# Editing a minibinder against a ribosomal-protein-alanine N-acetyltransferase

The target was a ribosomal-protein-alanine N-acetyltransferase from unclassified Syntrophobacteraceae, possibly a single domain of that protein. Its site spanned several strands and the neighbouring loops and helices, mixing aromatic and aliphatic side chains with charged ones.

Target sequence: MSSLRGPGALSVIPMTSADLPEVMAIELECHVEPWHEQFFLDELDKDHSRILVARDPNAGPELLGYICCWFVAGEVQVFNLAVPVAQRHRGIGRTLLLTALGEGYGRGARIALLEVRRGNAVAQALYSSLGFKPVGTRPNYYGTPAEPAVLMELEMTKSWKSRWLTSPQAVTDKEA

Starting 72-residue minibinder: MTFDELARAFRRRPDPAAFAEEYLRKLREIARREFARLDLSDPEAVRRFRRQVREVLLLFEYYVEDDRPRIR

This is the structural model for those sequences.
């Protein structure tokens, strides 16, 4: 992970507490009901939890987005993925997600799971493009505004790994 | 049923919190069975058992007790 570079020379590395102010700025921009900063700090102390942050070392020190997930019971569970509006459409969310899934695969996970708002077509399109499929719903899961979640699942087969974790865009380290 | 199978089924219910009592009852049954088979002189088996129980309890905590906003 630390030796891998995402598309466009992005750096994706584990969050530290020094990243917290920038993470909170993005969290407040992206989410109607943001996590309190203590939730991020608590996750940093958990061995089953991972928060990854993305930066472009060639463009400056700005944090471009982050993902929070758990590696539990043989699955990757994605809880939070945020990219500021100004940074969208640069493949940052895709790079963060593939990095987290790759780490989960390396830890032995073969399935990933997430919830997403039924009305969030953009996020659902991203997840579908990586092979996630809807497998259920959770009525009344989101409360602001009230909205069901779609439960989406990805099976990370050997074929999926080959396509996504060894491709030039998903980079297993060939030139990095 | 294994610990991982219980966890997988729980996470995929439409409302996991509604099955909290059943989840804990099944966890207890699996844990009792697996502890009875556990070789206490094998540290790897003990660590694996502890990890499996901890992970199933983490999911209970997340879906039943954790009040963090659900983001997406």
């Amino acid at each position: 992970m630390s030796s891998l570079r995402g598309p466009g020379a992005l750096s994706v590395i584990p969050m530290t507490s020094a990243d917290l102010p920038e993470v909170m700025a993005i969290e407040l921009e992206c989410h109607v009901e943001p996590w309190h900063e203590q939730f991020f700090l608590d996750e940093l102390d958990k061995d089953h939890s991972r928060i990854l942050v993305a930066r472009d070392p060639n463009a400056g020190p700005e944090l471009l987005g982050y993902i929070c997930c758990w590696f539990v019971a043989g699955e990757v569970q994605v809880f939070n993925l945020a990219v500021p509006v100004a940074q969208r459409h640069r493949g940052i969310g895709r790079t963060l997600l593939l990095t987290a899934l790759g780490e989960g695969y390396g830890r032995g996970a073969r399935i990933a799971l997430l919830e997403v708002r039924r009305g969030n077509a953009v996020a659902q399109a991203l997840y579908s493009s990586l092979g996630f499929k809807p497998v259920g719903t959770r009525p009344n899961y989101y409360g602001t505004p009230a909205e069901p979640a779609v439960l989406m699942e990805l099976e990370m087969t050997k074929s999926w790994k080959s396509r996504w974790l060894t491709s030039p865009q998903a980079v297993t380290d060939k030139e990095a | 049923m294994t610990f991982d199978e219980l966890a997988r089924a729980f996470r995929r219910r439409p409302d996991p919190a509604a099955f909290a009592e059943e989840y804990l009852r099944k966890l207890r049954e699996i844990a009792r069975r697996e502890f009875a088979r556990l070789d206490l002189s094998d540290p790897e088996a003990v660590r694996r058992f502890r990890r499996q129980v901890r992970e199933v309890l983490l999911l209970f905590e997340y879906y039943v007790e954790d009040d963090r906003p659900r983001i997406r």

All structures and binding changes described here were computed from modelled interfaces, not measured.

The starting design, which served as the first lead, met the target through helix 1 and the loop after it, the start of helix 2, helix 3 and a C-terminal tail. Each step edited the binder and was compared with the current lead.

## Step 1: P14Q and E55I

With P14Q and E55I, computed binding fell sharply. Loop residue Q14 settled against target P139, which proline had only grazed. On helix 3, I55 still touched target V72 but lacked glutamate's hydrogen bond to the A73 backbone, a possible cost of removing the polar group.

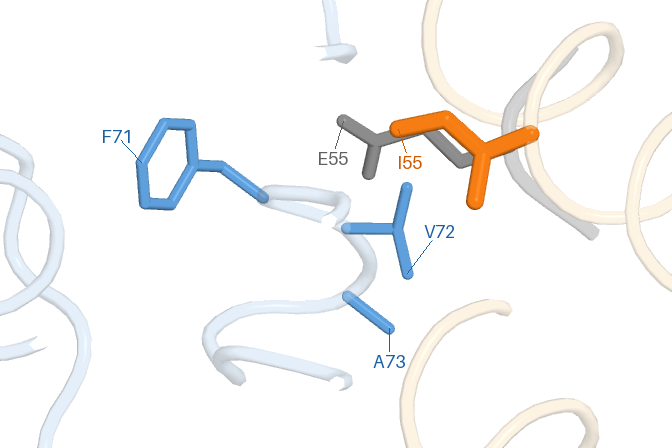
E55I near target F71, V72 and A73, with the old side chain gray, the new one orange and target residues blue. In every panel, a dashed line is a polar contact in that particular model; the text follows the consensus of the predictions, so the two can differ.

## Step 2: D4V and R70L

D4V and R70L made a much poorer predicted binder. On helix 1, V4 scarcely reached target A73, where aspartate had rested. In the tail, L70 gave up arginine's packing against target Y141 and Y142. Both replacements may have been ill-shaped for those contacts.

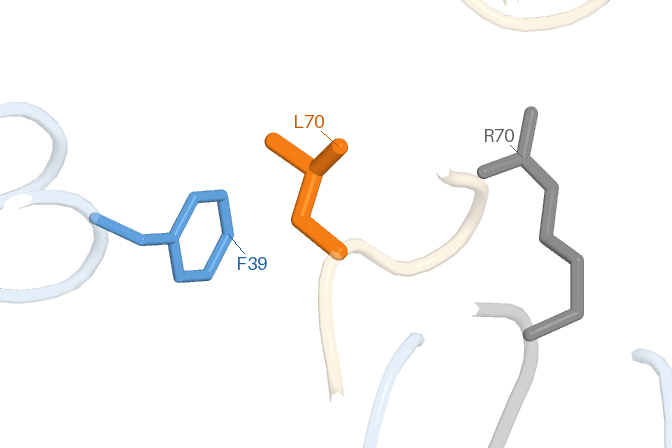
R70L with target F39, the old binder superposed on the new pose.

## Step 3: D67W and R70S

The D67W and R70S variant came out far behind in the prediction. W67 reached target Y141, whereas aspartate had made little contact. S70 hydrogen-bonded to the target's E33 backbone but left the tyrosine pair. Arginine's long, flat-ended side chain probably suited those rings better.

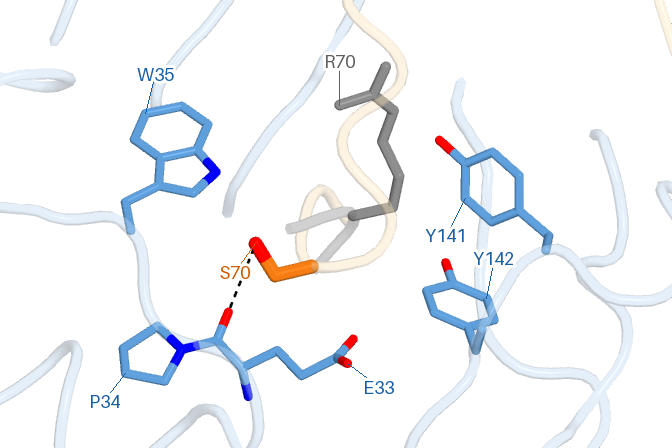
R70S with target E33, P34, W35, Y141 and Y142.

## Step 4: R11W and L59I

R11W and L59I raised computed binding, and the variant became the current lead. On helix 1, R11 had formed a salt bridge with target E75 and hydrogen bonds to V72 and Q77. Tryptophan instead lay against target L113, L114, V135, L151 and E153 and hydrogen-bonded to E115, keeping the backbone bond to R138.

An indole can cover a hydrophobic patch while donating a hydrogen bond, which plausibly outweighed the lost salt bridge. On helix 3, I59 touched target V72 as leucine had, though neither edit was tested alone.

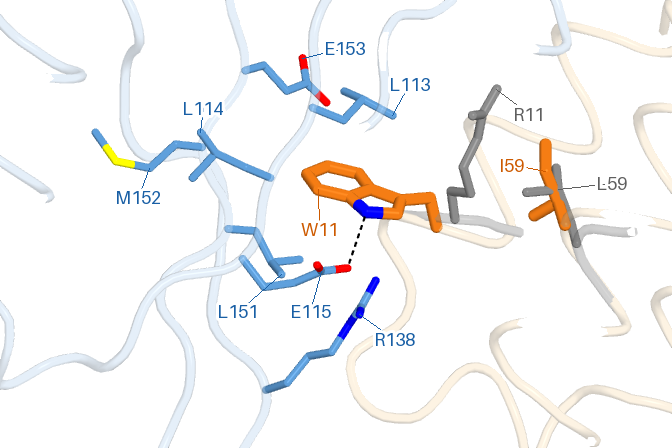
R11W and L59I, with target L113, L114, E115, R138, L151 and E153.

## Step 5: P16G and R72N

After P16G and R72N, computed binding dropped steeply. Glycine at the start of helix 2 lost proline's contact with target R138. The terminal R72 was only loosely engaged in this lead, and N72 gained hydrogen bonds to target E115, R117 and Y127. Those gains did not rescue the variant, in which binder W11 and Y63 lost their hydrogen bonds to target E115.

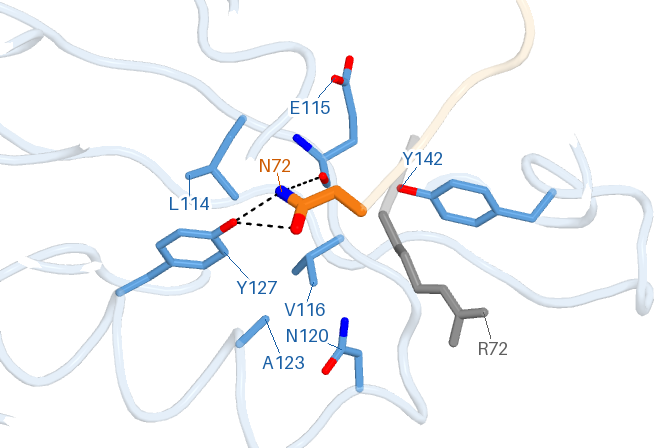
R72N with target E115, V116, N120, Y127 and Y142.

## Step 6: R68I and R70F

R68I with R70F gave a far poorer predicted binder, whose position on the target could not be modelled reliably. In the lead, R68 lay on target W35 and F39 and paired with E43, while R70 packed against the tyrosines and hydrogen-bonded to Y141. Hydrophobic replacements could supply neither polar interaction, a possible reason for the decline.

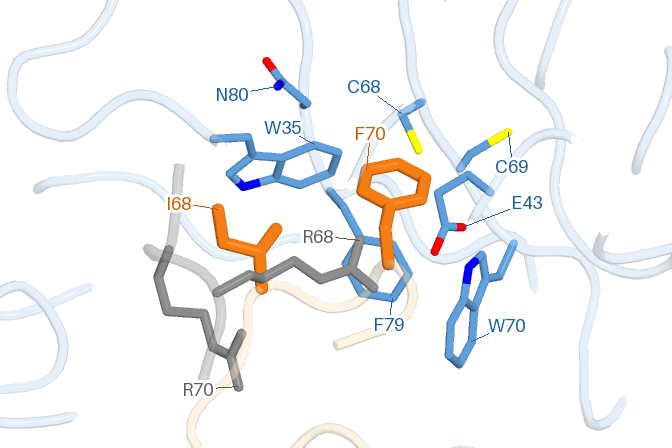
R68I and R70F superposed on the earlier design's pose, near target W35, E43, W70, F79 and N80.

## Step 7: D4Y and I71V

D4Y and I71V came out ahead in the prediction, and this variant became the current lead. Y4 rested on target A73 as aspartate had, and V71 kept isoleucine's contacts with target H31, W35 and N80. Binder R72 gained packing against target L81. The smaller valine may have helped the tail settle, or tyrosine may have offered more surface, but the contacts did not separate these explanations.

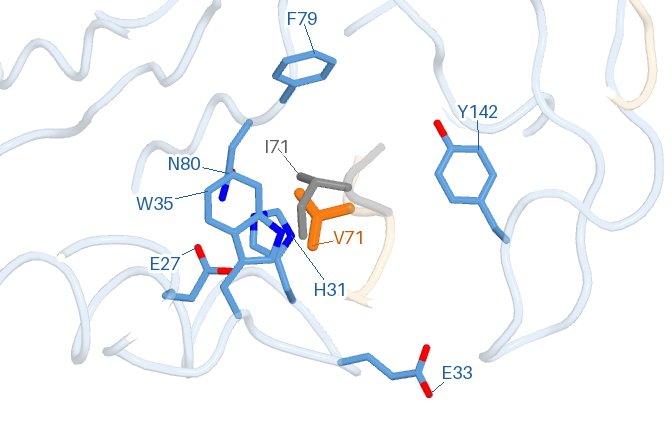
I71V among target H31, E33, W35, F79 and N80.

## Step 8: P16D and E55D

Computed binding went down with P16D and E55D. D55 preserved the hydrogen bond to the target's A73 backbone. D16, however, had no stable contact with target R138 despite its opposite charge, and binder R13 lost its backbone bond to that residue. Packing seemed to matter more here than charge.

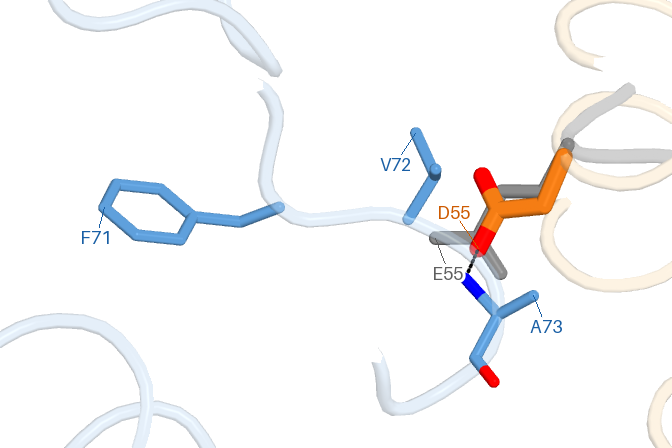
E55D beside target F71, V72 and A73.

## Step 9: Y4T and R70Y

Y4T and R70Y left the design far behind in the prediction. T4 exchanged packing on target A73 for a backbone hydrogen bond. Y70 only brushed target Y141, and binder R72 lost contacts with target L81 and R117. An aromatic ring apparently could not replace arginine in seating the tail.

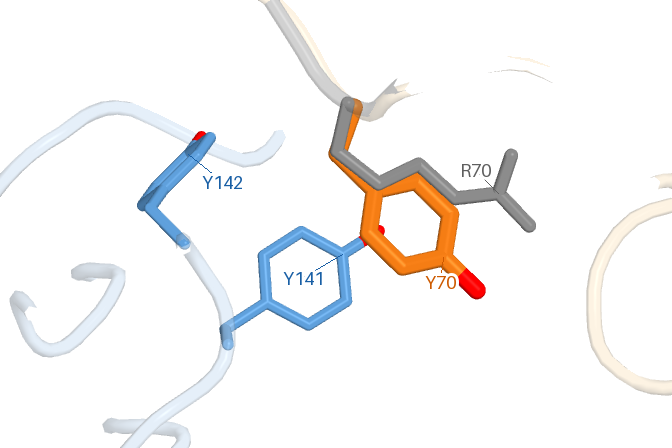
R70Y near target Y141 and Y142.

## Step 10: R13M and E55K

R13M and E55K produced a much poorer predicted binder. M13 kept the backbone hydrogen bond to target R138. K55 gained a salt bridge with target E75 but lost the bond to A73, and binder I59 slipped off target V72. The new charge pair may have come at the expense of helix 3's fit.

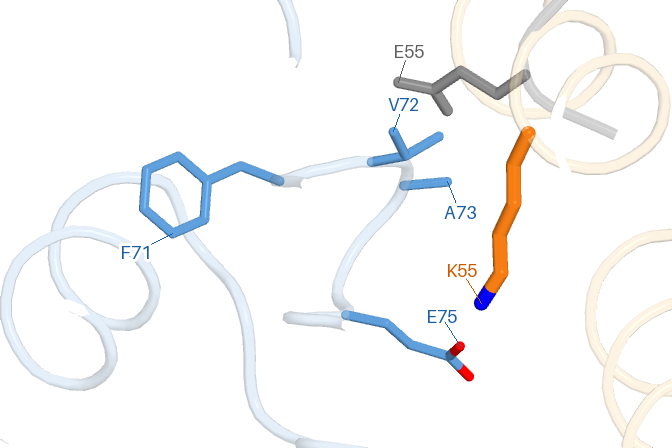
E55K with target V72, A73 and E75.

## Step 11: I59M and Y63F

With I59M and Y63F, computed binding declined steeply. M59 retained target V72 and also reached Q77. Further along helix 3, F63 lost both the hydrogen bond and the packing that tyrosine had made with target E115, suggesting that the hydroxyl held the ring in place.

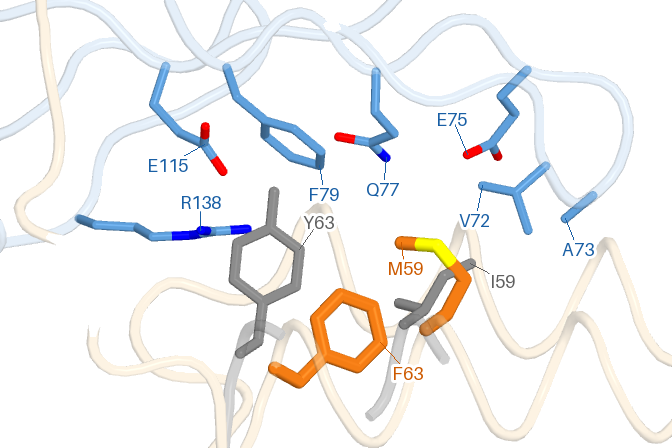
I59M and Y63F with target V72, Q77, F79, E115 and R138.

## Step 12: P14S and Y63F

P14S with Y63F came out behind in the prediction. Serine, like proline, barely met the target's T137–P139 loop. F63 now leaned on target R138, again without the bond to E115. This strengthened the case for the hydroxyl, although binder W11 also lost contact with target V135.

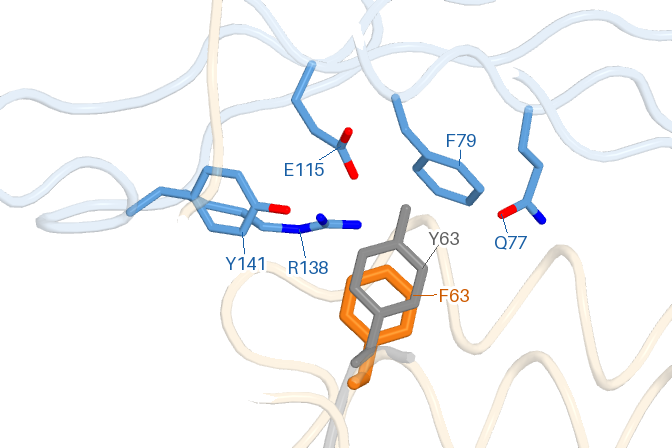
Y63F near target Q77, E115, R138 and Y141.

## Step 13: R8Q and R13H

R8Q and R13H lowered computed binding. On helix 1, Q8 traded arginine's packing on target I111 for a hydrogen bond to E153, while H13 kept the backbone bond to target R138. Losing reach and positive charge beside the target's acidic residues may have been costly at position 8.

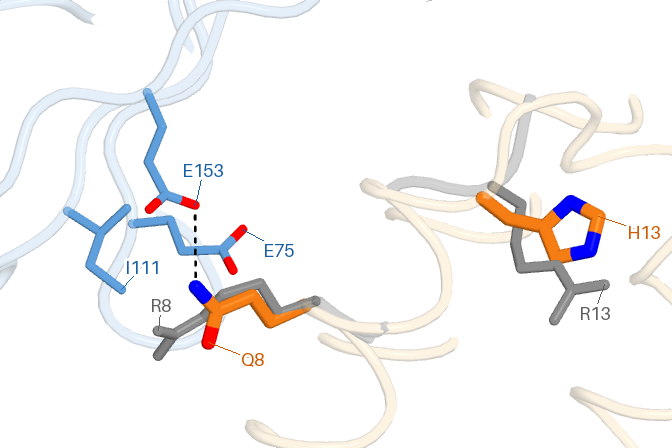
R8Q and R13H, with target E75, I111 and E153.

## Step 14: R68K and R72Q

The R68K and R72Q variant was a poorer predicted binder. Lysine kept the charge but none of R68's steady contacts, suggesting that the guanidinium group's shape mattered. Q72 moved from target L81, R117 and Y127 toward E27, H31 and W35, and binder P69 lost its backbone bond to target W35. The rearranged tail made new contacts without a net benefit.

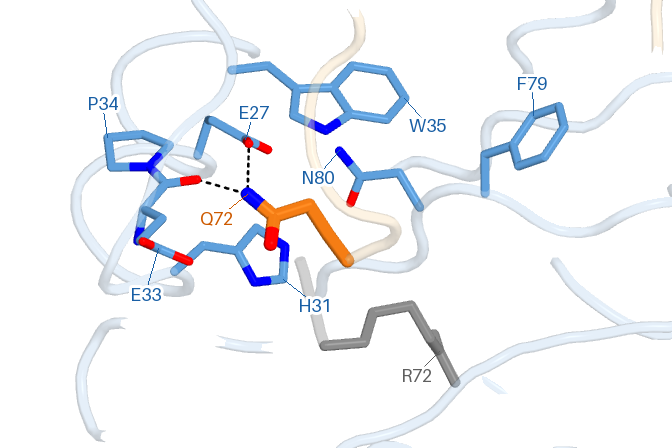
R72Q with target E27, H31, E33, W35, F79 and N80.

## Step 15: R13H and P16L

R13H and P16L left computed binding about level, so the current lead stayed. H13 maintained the backbone bond to target R138, and L16 packed against that residue as proline had. This tolerance of H13 pointed to R8Q as the likelier liability in step 13.

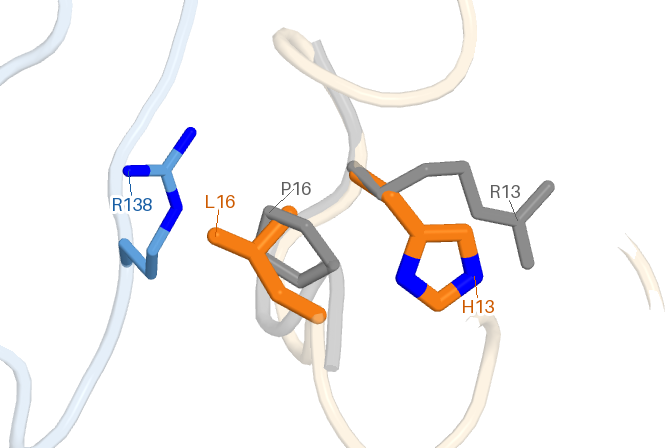
R13H and P16L beside target R138.

## Step 16: W11E and Y62M

Computed binding decreased with W11E and Y62M. M62 on helix 3 preserved tyrosine's contacts with target W70 and F79. E11 still touched target L113 and hydrogen-bonded to Q77, but it abandoned the rest of the hydrophobic patch and put negative charge near E75. Lost burial and repulsion were both plausible penalties.

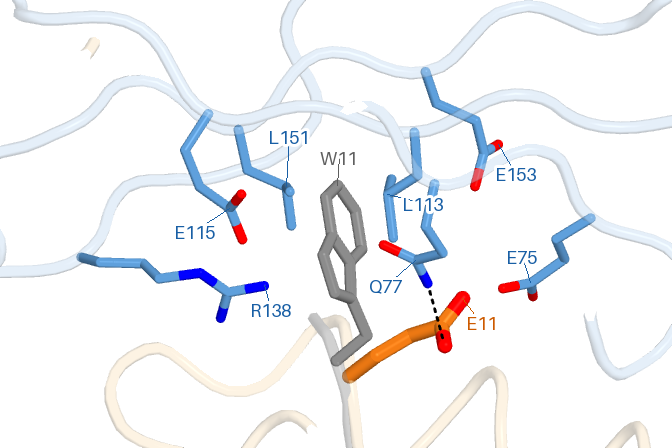
W11E among target E75, Q77, L113, E115 and L151.

## Step 17: Y4L and R8Q

Y4L and R8Q fell far behind in the prediction. L4 shifted from target A73 to the charged E75, and Q8 hardly reached target I111. Together they probably loosened the start of helix 1.

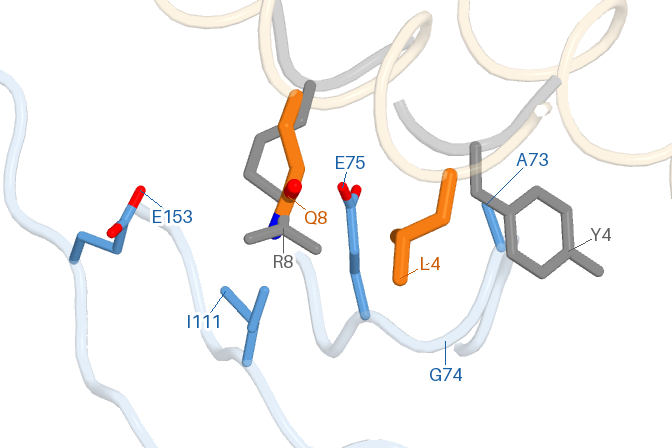
Y4L and R8Q with target A73, E75, I111 and E153.

## Step 18: P14L and I59R

P14L and I59R made a far poorer predicted binder, with no dependable modelled placement. In the lead, P14 was peripheral and I59 sat against target V72. A long, charged arginine may have fitted that nonpolar contact badly, though the missing pose left the cause uncertain.

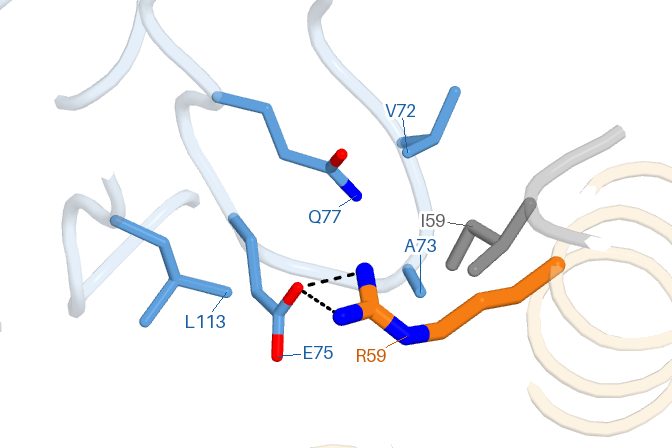
I59R near target V72, A73, E75, Q77 and L113.

## The resulting design

The best design came from step 7 and carried D4Y, R11W, L59I and I71V. It was a far better predicted binder than the start, with a confidently modelled interface.

Final sequence: MTFYELARAFWRRPDPAAFAEEYLRKLREIARREFARLDLSDPEAVRRFRRQVREVLLIFEYYVEDDRPRVR

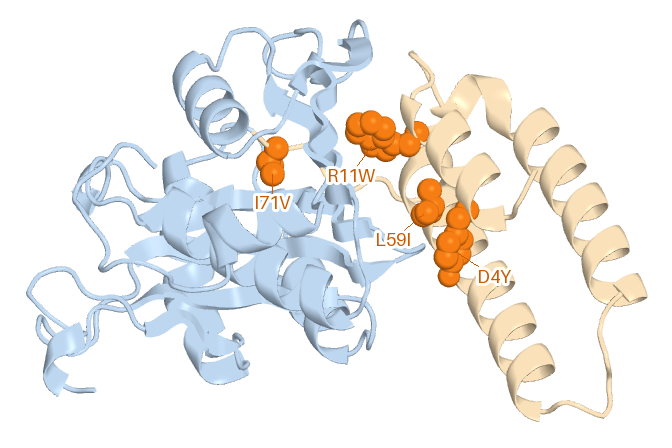
The final complex, with the target pale blue, the binder pale orange and side chains that differ from the start as orange spheres.

## What this target wants from a binder

Because edits came in pairs, individual preferences remained inferences. On helix 1, the predictions favored tryptophan at position 11, covering the target's L113, L114, V135 and L151 patch and hydrogen-bonding to E115. They also favored binder Y4 against target A73 and binder R8 against target I111. Target R138 was met by the backbone at binder position 13 and by a nonpolar side chain, proline or leucine, at 16.

On helix 3, the preferred arrangement had glutamate at 55 bonding to the target's A73 backbone, isoleucine at 59 against V72, tyrosine at 62 on W70 and F79, and tyrosine at 63 offering its hydroxyl to E115.

In the tail, the predictions favored valine at 71 with arginines at 68, 70 and 72, lying respectively against target W35 and F39, Y141 and Y142, and Y127. They disfavored replacing those arginines, putting an acid at 11, placing glycine or aspartate at 16, or adding positive charge at 55 or 59. New hydrogen bonds and salt bridges generally did not compensate for disturbed packing.